Changes to a minibinder against a PRC-barrel domain-containing protein

The target was a PRC-barrel domain-containing protein from Ermolyevavirinae.

Target sequence, possibly a single domain: MNKFKCVASSIRPDRNGNAFTLESIKKFENLEKPILVNYDQSRVVGRVTDAEVVDGKLIVSGELVVDITDLFVAPSFRSIDAYVEPDSDTLVHTNIEVMSYGLTTSHSDYEATPVEFLKED

Starting binder: PTKEEILRAARKREKVYIEDGVEIHELKVTIRNENYGTTMTIYARSEDSLMRVVDRLADIYLPDYEVIIH

All the structures and outcomes that follow were predicted by computer, and none was checked by experiment.

1. The starting binder served as the template, the best design so far, and the first changes were T38N+M40I. Both sat in its third strand, where T38 touched target R78 and M40 lay against target S79 and L91. The design scored below the template. N38 only grazed R78, I40 kept S79 but not L91, and binder Y43 lost a hydrogen bond to target D81. Either change could have loosened the fit.

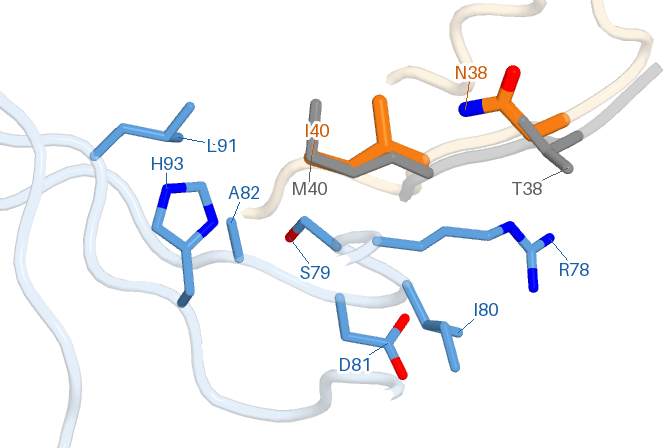
T38N+M40I near target R78, S79 and L91, with old side chains in gray, new ones in orange and target residues in blue. Only one of the repeated predictions is pictured each time, with dashes for its possible hydrogen bonds; the text goes by what most predictions agree on, which may be fewer bonds.

2. Next came M40I alone, replacing the flexible methionine against target S79 and L91 with a shorter, branched residue. Predicted binding was far weaker. The binder could not be placed reliably, so there were no contacts to explain the loss.

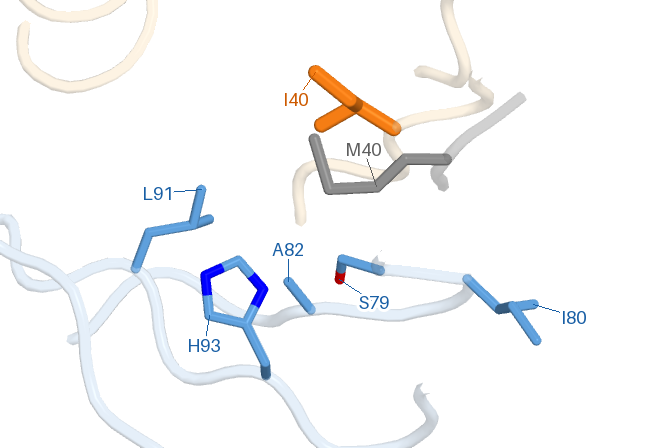
M40I laid onto the earlier design's pose, near target S79 and L91.

3. In Y43K+R45Y, the old Y43 had touched target D81 and Y83, hydrogen-bonded to D81 and paired its backbone with target A82 and V84. R45, in the adjoining binder loop, had no steady partner. This was a predicted gain, and the design became the template. K43 kept the pairing and the Y83 contact, while Y45 settled against target Y83 and P86. The new ring contacts may have outweighed lost hydrogen bonds, including one from binder S49 to target D89, though neither change was isolated.

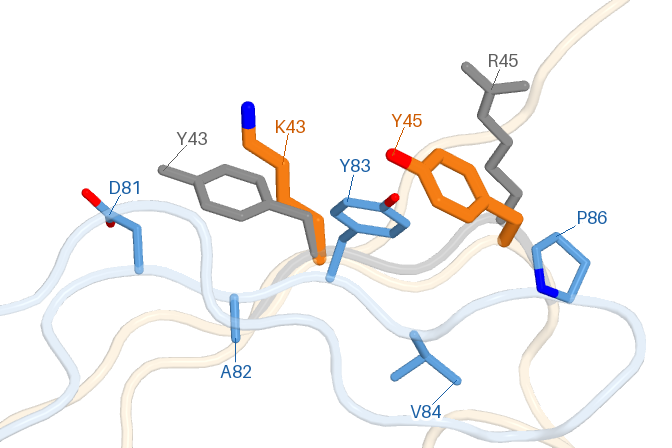
Y43K+R45Y beside target D81, Y83 and P86.

4. M40S+K43F altered the methionine on target S79 and L91 and the lysine beside target Y83. Together they were predicted to be deleterious. F43 made the same contacts as lysine, while S40 hydrogen-bonded to the S79 backbone but gave up methionine's packing. That lost nonpolar surface was one possible cause.

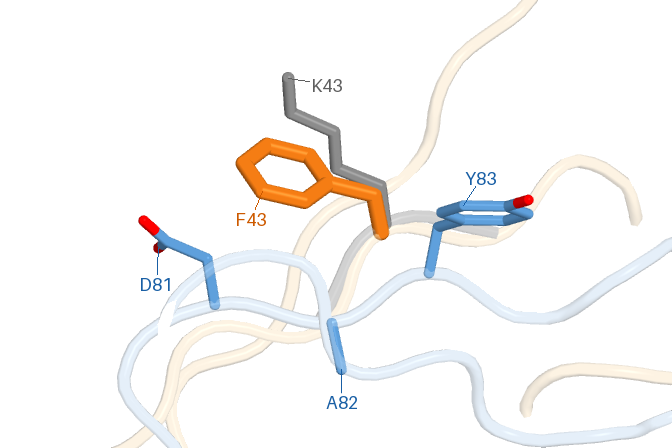
K43F beside target D81, A82 and Y83.

5. T38N was then made by itself, at the threonine resting on target R78. Predicted binding was about the same, and the template was kept. N38 also rested on R78, suggesting that either small polar residue could serve here.

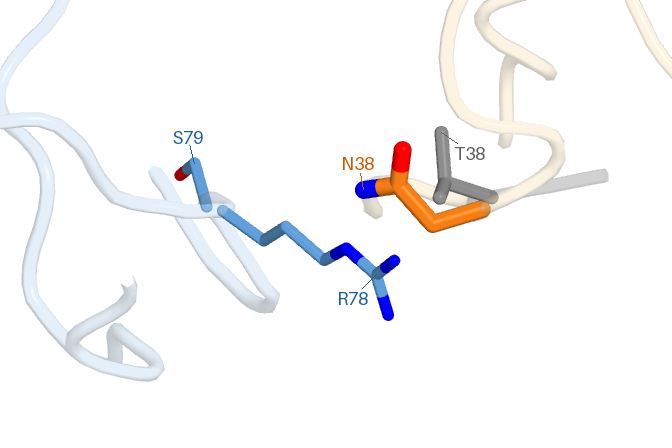
T38N beside target R78 and S79.

6. K43E+R56L changed the lysine beside target Y83 and an arginine in the binder's second helix that hydrogen-bonded to the backbones of target G17 and D89. A large predicted loss followed, with no trustworthy model of the complex. Leucine's side chain could not supply those bonds, and glutamate may have been repelled by target D81, but both explanations remained conjecture.

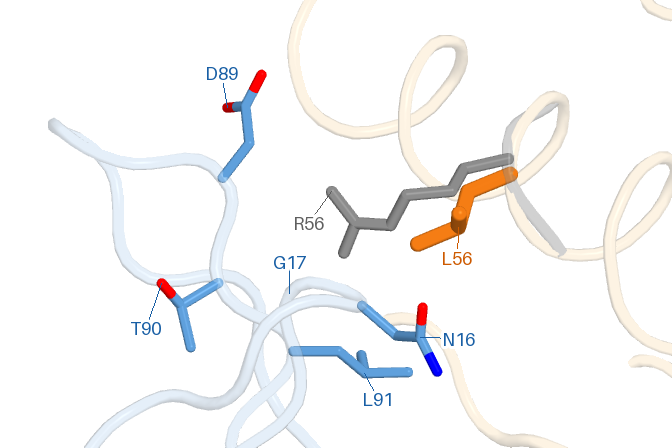
R56L laid onto the earlier design's pose, near target N16, G17 and D89.

7. M40I returned, now on the template carrying K43 and Y45, where methionine still touched target S79 and L91. The design scored far above the template and replaced it. I40 touched only S79, and binder K43 and Y45 left target Y83. However, binder Y36 now lay against target Y39 and M99 and hydrogen-bonded to the backbone of target F77. Isoleucine, which favors strands, may have helped seat that end of the strand. The contrast with design 2 showed that its effect depended on the surrounding sequence.

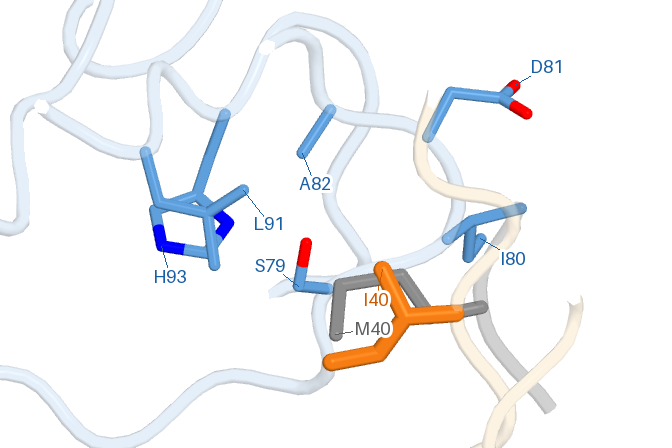
M40I near target S79, I80, A82 and L91.

8. G37S added a side chain where the binder's backbone hydrogen-bonded to target R78. It was predicted to be neutral and was not carried forward. Serine preserved the bond, which apparently did not require glycine.

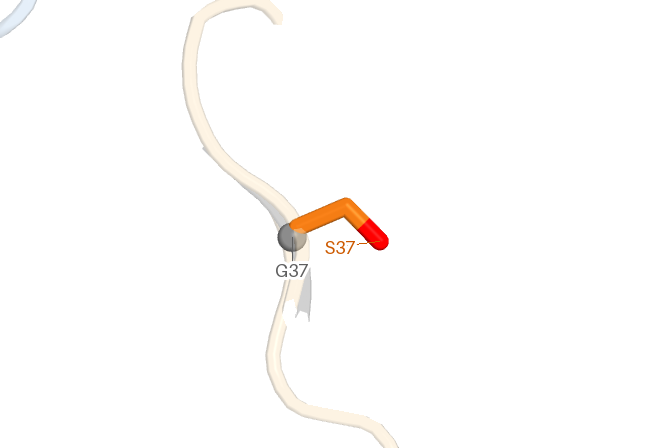
G37S, with no target residue near enough to be drawn.

9. Y36L put leucine in place of the tyrosine that met target Y39, F77 and M99. Predicted binding was much weaker. L36 merely brushed target R78, and binder G37, T38 and I60 lost their respective links to target R78, the S79 backbone and N16. Leucine probably lacked the reach and hydrogen-bonding capacity to anchor this region.

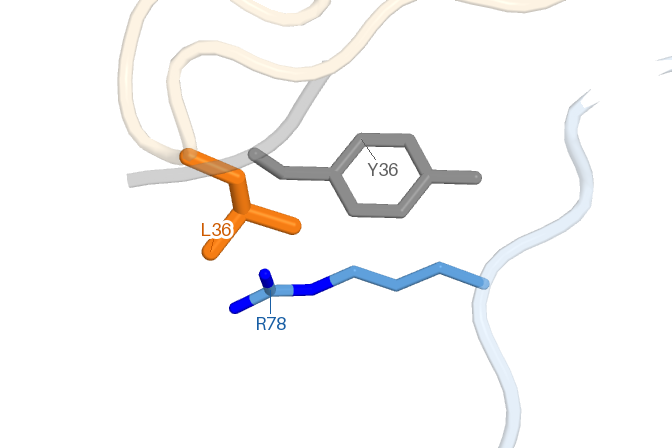
Y36L near target R78, with the old binder laid onto the new pose.

10. G37Q+I42W enlarged two strand residues, the glycine bonded to target R78 and the isoleucine against target L91. The result was a predicted loss. Q37 kept the backbone bond and W42 still touched L91, so the contacts offered no clear explanation, although tryptophan may have been too bulky.

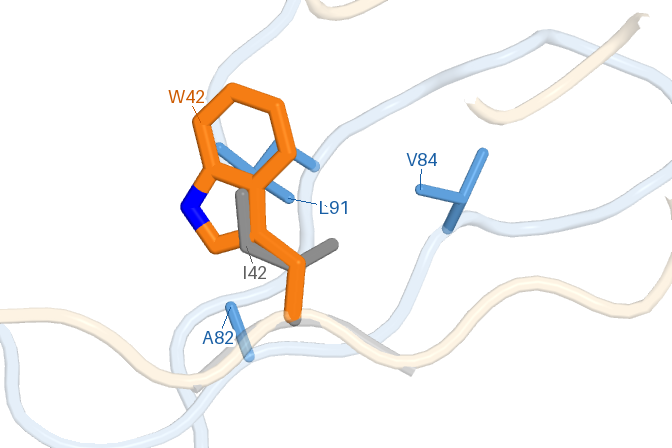
I42W beside target A82, V84 and L91.

11. Y36M+I60A replaced the tyrosine on target Y39, F77 and M99, along with a second-helix isoleucine touching target N16. The design scored far below the template. Neither new residue found a steady partner, and binder G37, T38 and R56 each lost hydrogen bonding. As with leucine, a nonpolar chain seemed a poor substitute for Y36, though I60A may have contributed.

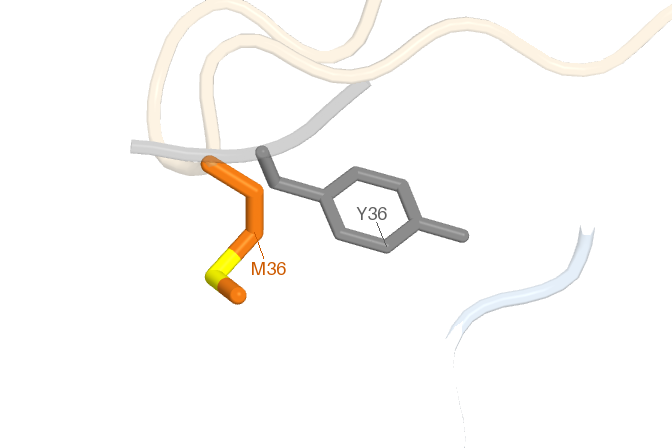
Y36M, with the old binder laid onto the new pose and no target residue close enough to show.

12. Before T38K+R52H, binder T38 touched target R78 and hydrogen-bonded to the S79 backbone, while R52, in the second helix, formed a salt bridge with target D89. The pair was predicted to be strongly deleterious. K38 brought a positive charge close to R78, and H52 met D89 with a hydrogen bond instead of the bridge. Despite new contacts elsewhere, binder Y36 lost its partners. Poorer charge matching at either site was a plausible cause.

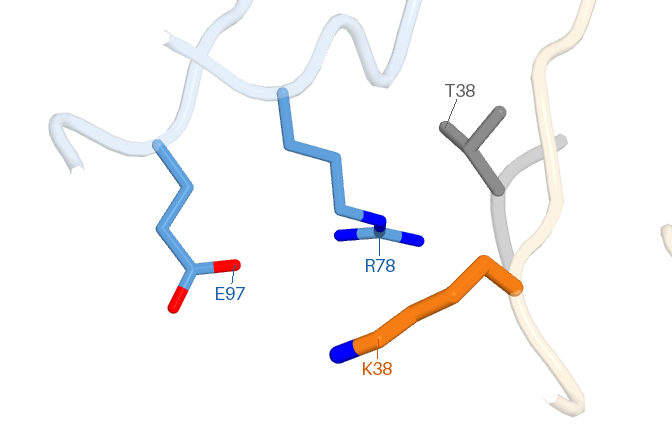
T38K near target R78 and E97, with the old binder laid onto the new pose.

13. K43Y+Y45K swapped two binder residues, the lysine whose backbone paired with target A82 and V84 and the tyrosine on target P86. The predicted loss was large. Y43 gained packing against target D81 and Y83, but K45 made no lasting contact and binder Y36 came away from its site. A ring at 43 apparently could not stand in for one at 45.

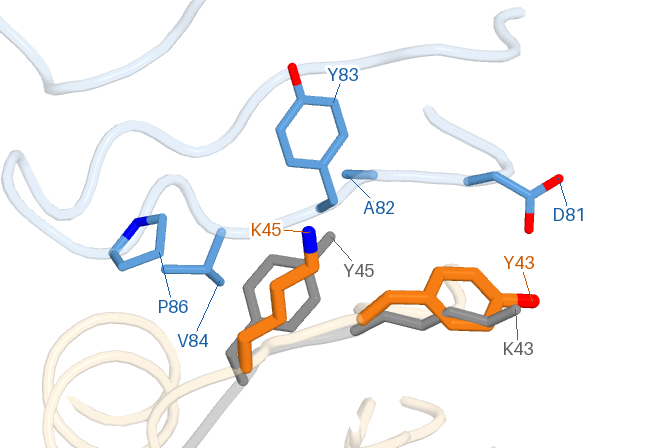
K43Y+Y45K beside target D81, Y83 and P86.

14. I60G removed the helix side chain that touched target N16. This design scored below the template. Glycine made no steady contact, and binder Y36 lost its hold too, suggesting that I60 helped support that end of the interface.

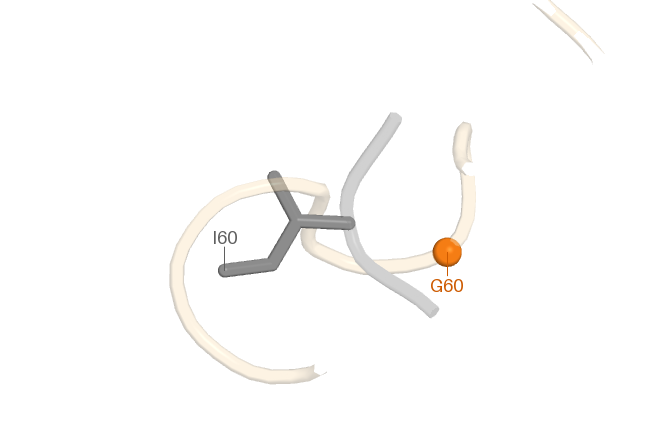
I60G, with the old binder laid onto the new pose and no target residue within drawing range.

15. R52K+I60V made conservative changes at the salt bridge to target D89 and the contact with target N16. Predicted binding was far weaker. K52 kept the bridge, but V60 no longer held N16 and binder Y36 lost its contacts. The shorter residue at 60 was a suspect, given design 14, but the lysine's share could not be separated.

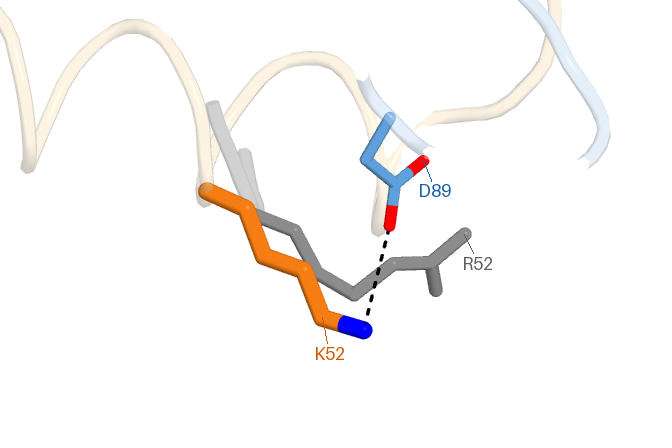
R52K beside target D89.

16. N35H+R52N changed a binder loop asparagine lying on target Y39 and the arginine paired with target D89. There was a large predicted loss. The binder shifted, H35 had no steady partner, N52 offered D89 only an uncharged hydrogen bond, and binder Y36 left its site. Either change might have unsettled the pose.

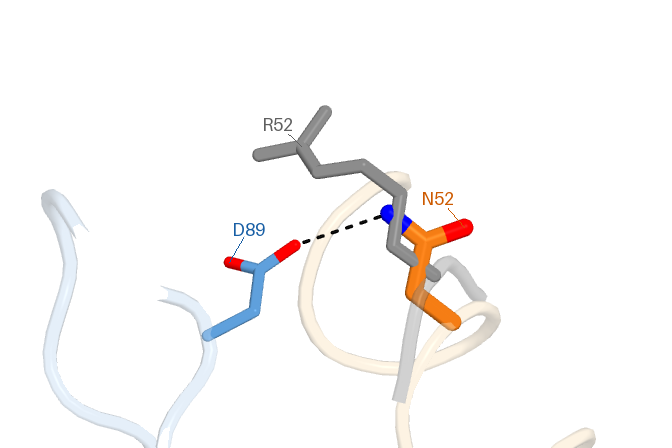
R52N beside target D89.

17. I40P placed proline in the third strand, where isoleucine touched target S79. It scored far below the template. P40 touched target S79 through A82, yet binder Y36 lost its partners. Proline, with its constrained backbone and missing amide hydrogen, probably distorted the strand.

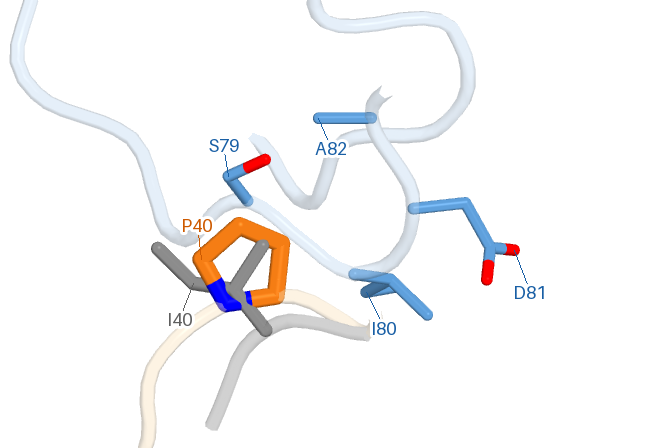
I40P beside target S79, I80, D81 and A82.

18. K43M replaced a lysine whose only steady contacts were backbone bonds to target A82 and V84. The change was predicted to be highly deleterious. M43 lay against target Y83, E85 and P86, but the binder shifted, losing that residue's A82 pairing and pulling its Y36 from its site. The nonpolar side chain may have favored a less suitable alignment of the strands.

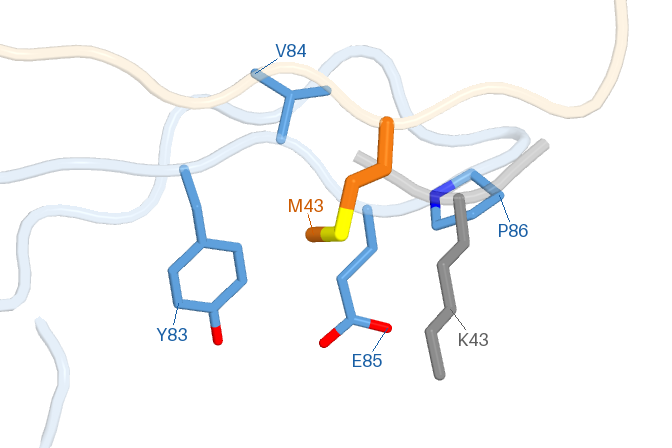
K43M near target Y83, E85 and P86, with the old binder laid onto the new pose.

The best overall was design 7, which carried M40I+Y43K+R45Y and scored far above the starting binder, with a confidently modelled interface.

Final sequence: PTKEEILRAARKREKVYIEDGVEIHELKVTIRNENYGTTITIKAYSEDSLMRVVDRLADIYLPDYEVIIH

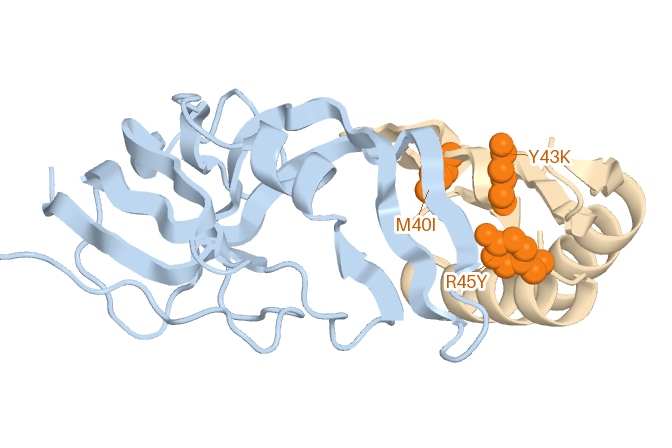
The whole final complex, with the target in pale blue, the binder in pale orange and the side chains of M40I+Y43K+R45Y as orange spheres.

So what did this target want? The predictions favored a binder strand paired through the backbones of T41 and K43 with target I80, A82 and V84, with a tyrosine at each end: Y36 against target Y39, F77 and M99, and Y45 against target P86. Between them, they favored a small uncharged residue at 38, lysine at 43 and isoleucine at 40, the last only once K43 and Y45 were present. Nonpolar binder residues I42, A44, V53 and L57 covered target V84 and L91. From the helix, R52 paired with target D89, R56 bonded to the target backbone, and I60 reached target N16.

The predictions argued against proline at 40, a nonaromatic residue at 36 and a smaller one at 60. From paired changes only, they also cautioned against positive charge beside target R78, extra bulk at binder position 42 and replacing either of those helix arginines. Above all, they favored keeping binder Y36 seated, since contacts gained elsewhere never made up for designs losing that anchor.